The target is a DUF427 domain-containing protein.

Target sequence: MKAIWNNQIVAESANTIIIENNHYFPPESINPTYFKDSDTTSTCHWKGTANYKTIVVDGVANEDAAWYYANPSALAKGIAGYYAFWKGVKIES

Starting nanobody binder, numbered sequentially along the chain: QLQLVESGGGLVQAGGSMRLSCAASRNIINYITGWHRQAPGKQRELVAKILYGLTLYADSVKGRFTISRDNTKNTVYLQMNSLKVEDTAVYYCAAESIEVEYEYWGQGTQVTVSS

All structures and outcomes here are computed rather than measured, so every effect on binding is a prediction.

Trial 1. K49V appears strongly detrimental to predicted binding compared with the starting design, which is the reference. In the binder's CDR2, K49 only grazes target L75, yet with valine the binder can no longer be placed reliably. The short, branched side chain may lack a reach that lysine supplies, though so light a contact does not explain so large a loss.

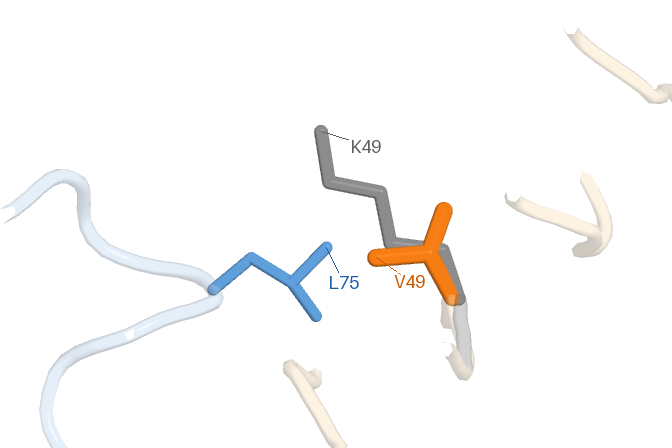
K49V is overlaid on the earlier pose beside target L75, with the old side chain gray, the new one orange and the target residue blue. These views use one predicted model apiece and draw its polar contacts as dashes; a bond that most other predictions lack is treated as absent in the text.

Trial 2. With L51N and L54I, predicted affinity falls sharply. Both CDR2 leucines lie against target W46, with L51 also meeting target L75 and L54 meeting target I19. The variant has no dependable pose. A polar amide plausibly suits this hydrophobic patch poorly, and isoleucine branches closer to the backbone than leucine, but the two effects cannot be separated.

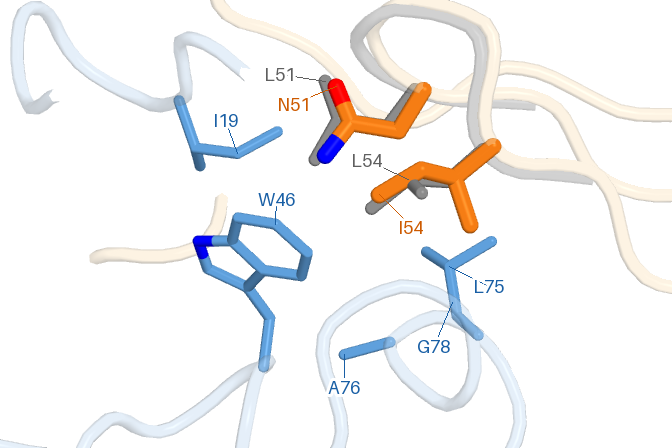
L51N and L54I are overlaid on the earlier pose near target I19, W46, L75, A76 and G78.

Trial 3. For Y52L with S97Y, the computed binding call is greatly weakened relative to the reference. Binder Y52 in CDR2 covers target I19, E20 and W46, while S97 in CDR3 just brushes target H45. No convincing complex emerges for the variant. Leucine may fail to replace the broad tyrosine ring, or the new ring at 97 may crowd CDR3.

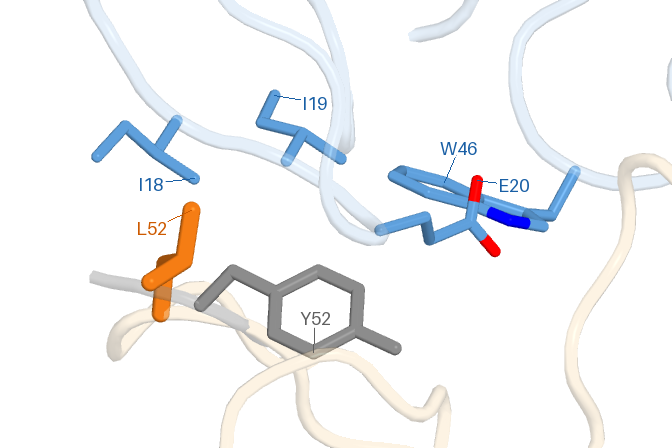
Y52L is shown with target I18, I19, E20 and W46.

Trial 4. The predicted outcome of G53V is a gain of affinity. The CDR2 glycine has no consistent target contact, whereas valine lightly touches target I17. A little more hydrophobic coverage or a less flexible loop could account for the gain, which comes even as binder Y52 loses its packing against target W46. G53V is carried forward into the reference.

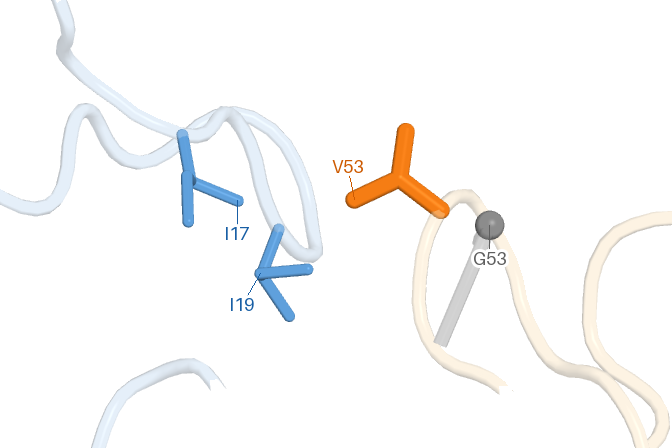
G53V is shown with target I17 and I19.

Trial 5. I32A on the binder leaves modelled binding about flat against the reference. In CDR1, I32 rests on target W46 and L75, and alanine keeps only a faint contact with L75. Meanwhile, binder Y52 regains target W46, and binder K62 is no longer near the like charge of target K77. These shifts may offset the lost packing. The reference keeps I32.

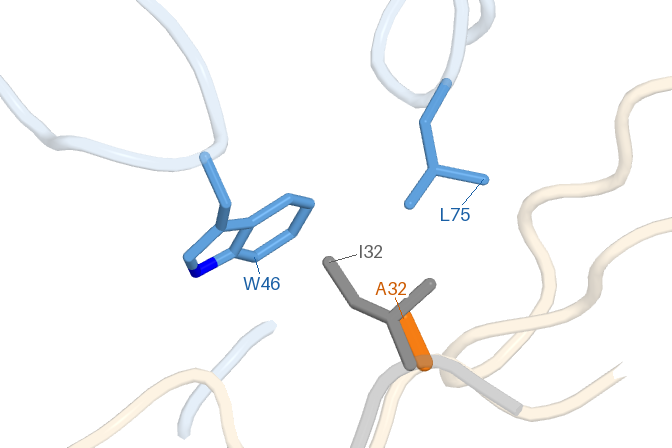
I32A is shown with target W46 and L75.

Trial 6. Under E99D, the interface is expected to become neither much stronger nor much weaker. Either acidic side chain at this CDR3 position only skims target H45, so shortening it by one carbon probably matters little. Binder K62 again parts from target K77, without evident benefit. The reference keeps E99.

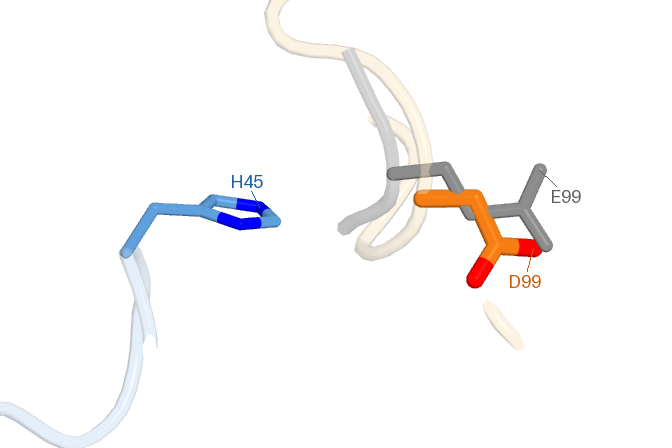
E99D is shown beside target H45.

Trial 7. L51W appears highly detrimental to modelled binding. In the reference, binder L51 packs against target W46, and tryptophan keeps that contact while also reaching target E20. However, binder K49 loses its packing on target L75, and binder L54 comes off target A76. The bulky ring seems to gain its contact at its neighbours' expense, and separating binder K62 from target K77 does not rescue it.

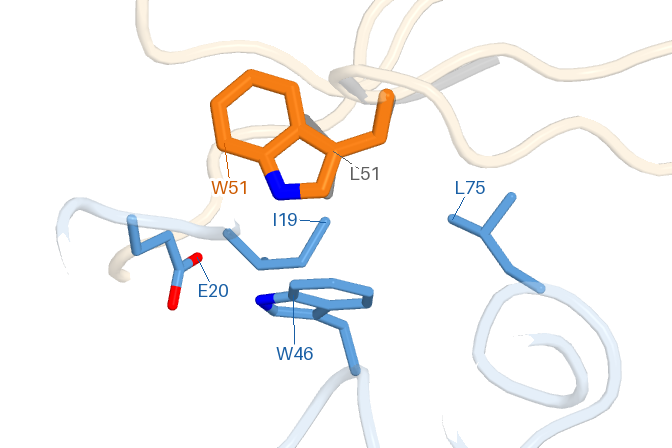
L51W is shown among target I19, E20, W46 and L75.

Trial 8. With L56I and E99Y, affinity is predicted to drop steeply. Binder L56 in CDR2 sits against target A74 and L75, while binder E99 has only marginal contact with target H45. The variant's placement is too uncertain to give new contacts. Isoleucine's branching may spoil the fit, or tyrosine may disturb CDR3, and this pair does not distinguish them.

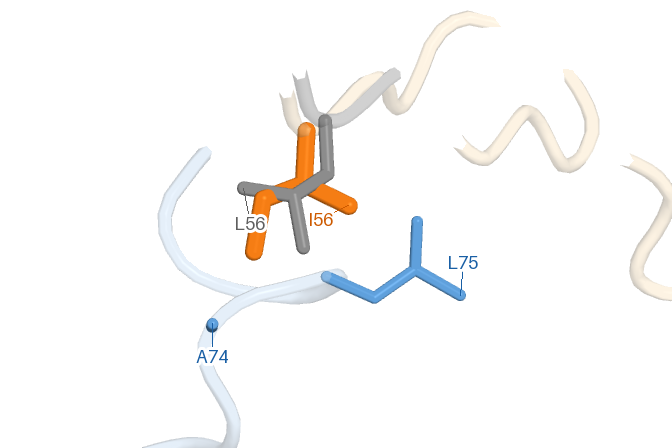
L56I is shown with target A74 and L75.

Trial 9. For I32D with L54W, the prediction is much weaker binding than the reference. Binder I32 contacts target W46 and L75, and binder L54 nestles among target I19, W46, L75 and A76. The variant finds no reliable pose. Aspartate could pay for burying a charge against nonpolar groups, and tryptophan could overfill the leucine's space.

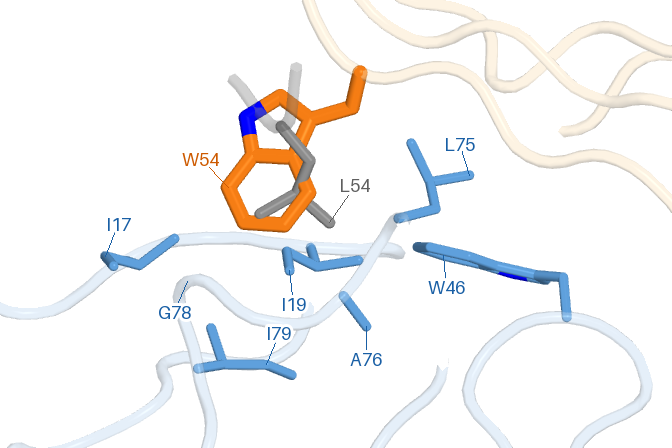
L54W is shown among target I17, I19, W46, L75, A76, G78 and I79.

Trial 10. The predicted outcome of L51V with E101M is a large gain of affinity. Binder V51 packs against both target W46 and L75, where the reference's leucine meets only W46. In CDR3, M101 lies on target H45 as the glutamate does, but offers the ring an uncharged, flexible surface. Binder Y52 also regains target W46, and binder K62 leaves target K77, although both shifts occur with I32A without a gain. A neater fit at 51 and a lower cost of shedding water at 101 are both plausible, and neither is isolated. Both substitutions join G53V in the reference.

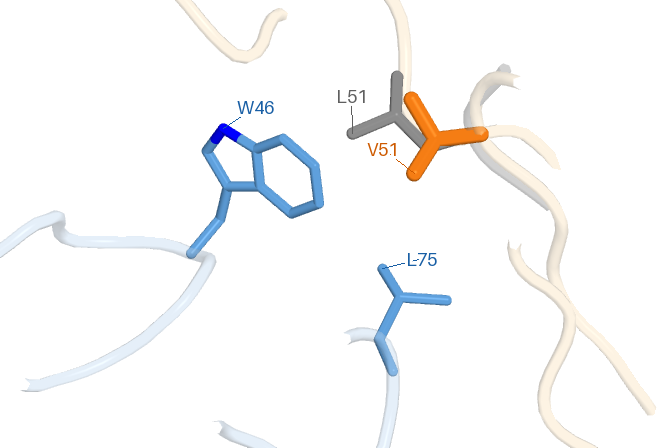
L51V is shown with target W46 and L75.

Trial 11. V100T and Y102E on the binder move predicted binding up against the reference. Neither CDR3 position touches the target consistently before or after, and binder Y52 again loses target W46, so the contacts do not explain the gain. More polar side chains might favor a useful loop shape. Both substitutions are carried forward into the reference.

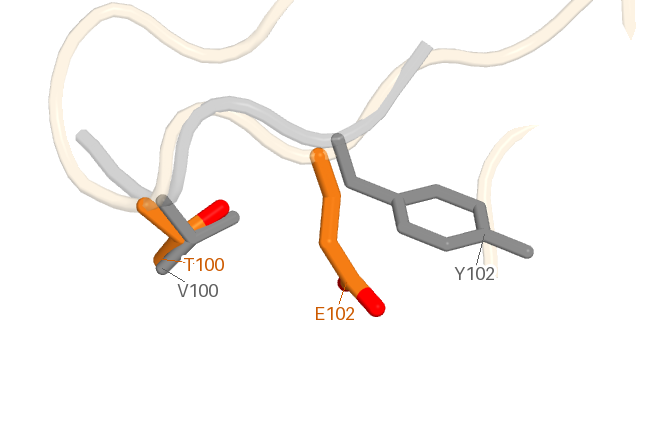
V100T and Y102E are shown, with no target residue close enough to draw.

Trial 12. Under K49L and Y52H, the interface is expected to become far weaker. In the reference, binder K49 leans on target L75, and binder Y52 on target I19 and E20. The variant cannot be positioned with confidence. Histidine's smaller, more polar ring may cover that surface poorly, and the earlier K49V result suggests that losing the lysine could also be costly.

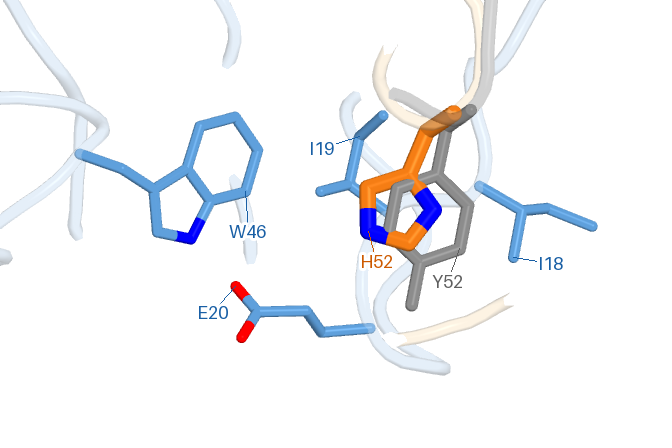
Y52H is overlaid on the earlier pose near target I18, I19, E20 and W46.

Trial 13. V51T with Y52R appears severely detrimental to predicted binding. Binder V51 contacts target W46 and L75, binder Y52 contacts target I19 and E20, and no trustworthy pose survives their replacement. Threonine keeps valine's shape but brings a hydroxyl to a nonpolar site. Arginine could in principle pair with target E20, but nothing here shows that it does. Either substitution could be responsible.

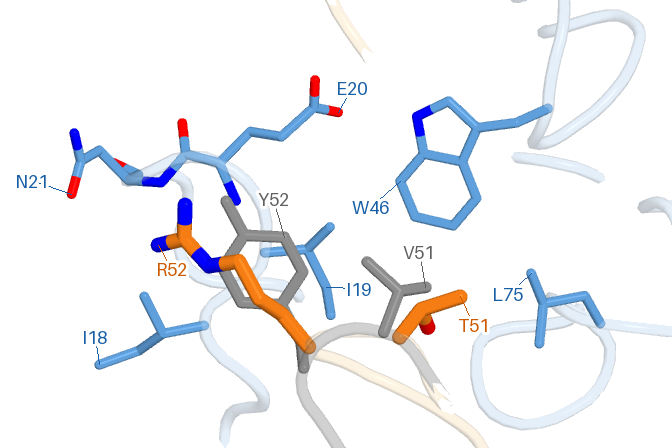
V51T and Y52R are overlaid on the earlier pose near target I19, E20, W46 and L75.

Trial 14. With T55W and L56F, affinity is predicted to decrease. In CDR2, T55 grazes target L75, and tryptophan adds only glancing contacts with target A74 and K77. Binder F56 covers the same target A74 and L75 as the leucine. The rings thus add bulk without new close packing partners, which may be why the pair fares worse.

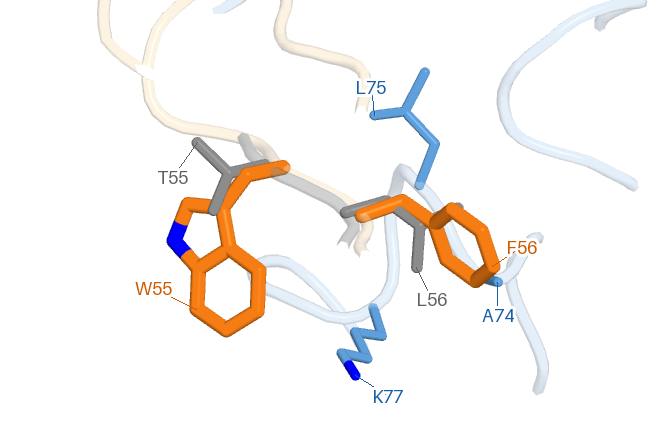
T55W and L56F are shown with target A74, L75 and K77.

Trial 15. For L54I with L56M, the computed binding call is greatly weakened relative to the reference. Binder L54 fits among target I19, W46, L75, A76 and G78, and binder L56 meets target A74 and L75. Both replacements remain hydrophobic, yet the variant has no settled pose, suggesting that shape matters. L54I also features in the large loss of trial 2, but is never tested alone.

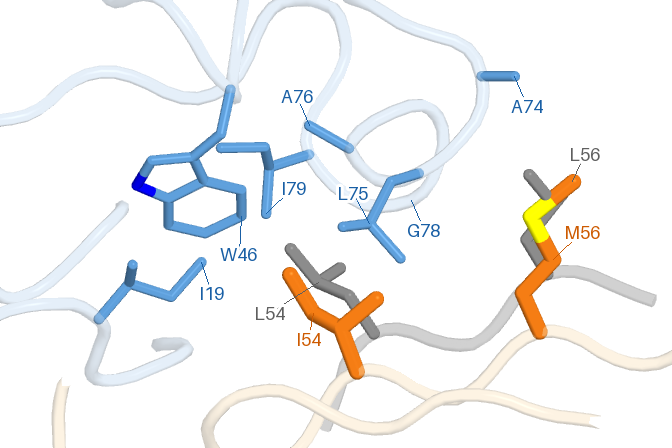
L54I and L56M are overlaid on the earlier pose near target I19, W46, A74, L75, A76 and G78.

Trial 16. The predicted outcome of L56W with M101Y is a loss of affinity. The partners stay the same: target A74 and L75 for binder position 56, and target H45 for binder position 101. The contacts therefore leave the loss unexplained, although rigid rings may fit less comfortably than the chains they replace.

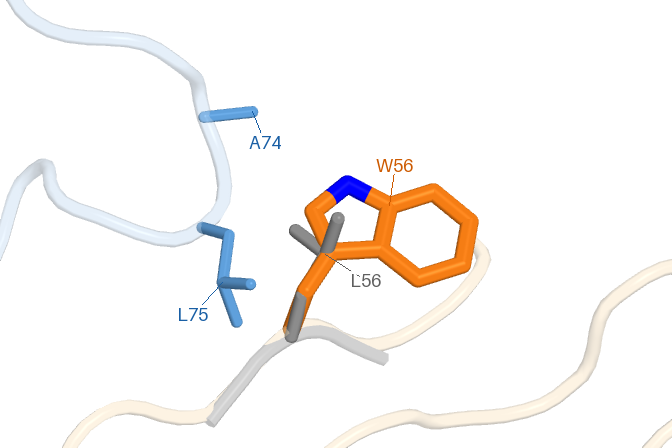
L56W is shown with target A74 and L75.

The best design overall is the reference from trial 11, carrying L51V, G53V, V100T, E101M and Y102E. It is predicted to bind far better than the starting design, and its interface is modelled with confidence.

Final sequence: QLQLVESGGGLVQAGGSMRLSCAASRNIINYITGWHRQAPGKQRELVAKIVYVLTLYADSVKGRFTISRDNTKNTVYLQMNSLKVEDTAVYYCAAESIETMEEYWGQGTQVTVSS

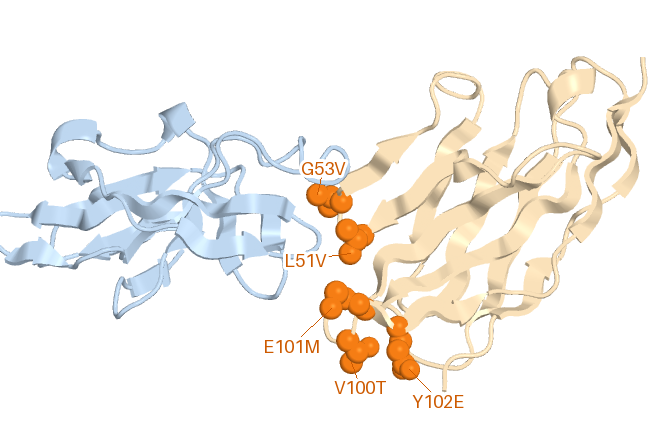
The whole final complex is shown with the target pale blue, the binder pale orange and the side chains that differ from the start as orange spheres.

The predictions favor a binder that covers target W46 and L75 with closely fitted, mostly nonpolar side chains, chiefly from CDR2. On the binder, that means compact valine at 51, leucine at 54 between target I19, W46 and the L75 loop, and leucine at 56 against target A74 and L75. They also favor keeping lysine at 49 on target L75 and tyrosine at 52 on target I19 and E20. Valine at 53, near target I17, is the only gain traced to a single substitution. Binder I32 shares the hydrophobic patch but tolerates alanine.

In CDR3, binder I98, which is never varied, packs against target E20 and W46 and forms a backbone hydrogen bond with target H45. The favored design also sets methionine at 101 against that histidine and has polar residues at 100 and 102, though this evidence comes from paired substitutions.

The predictions argue most directly against valine at binder position 49 and tryptophan at 51. Less certainly, because these changes come in pairs, they disfavor polar residues at 51, a negative charge at 32, aromatic bulk at 54 to 56, replacing Y52, and even conservative swaps of the leucines at 54 and 56.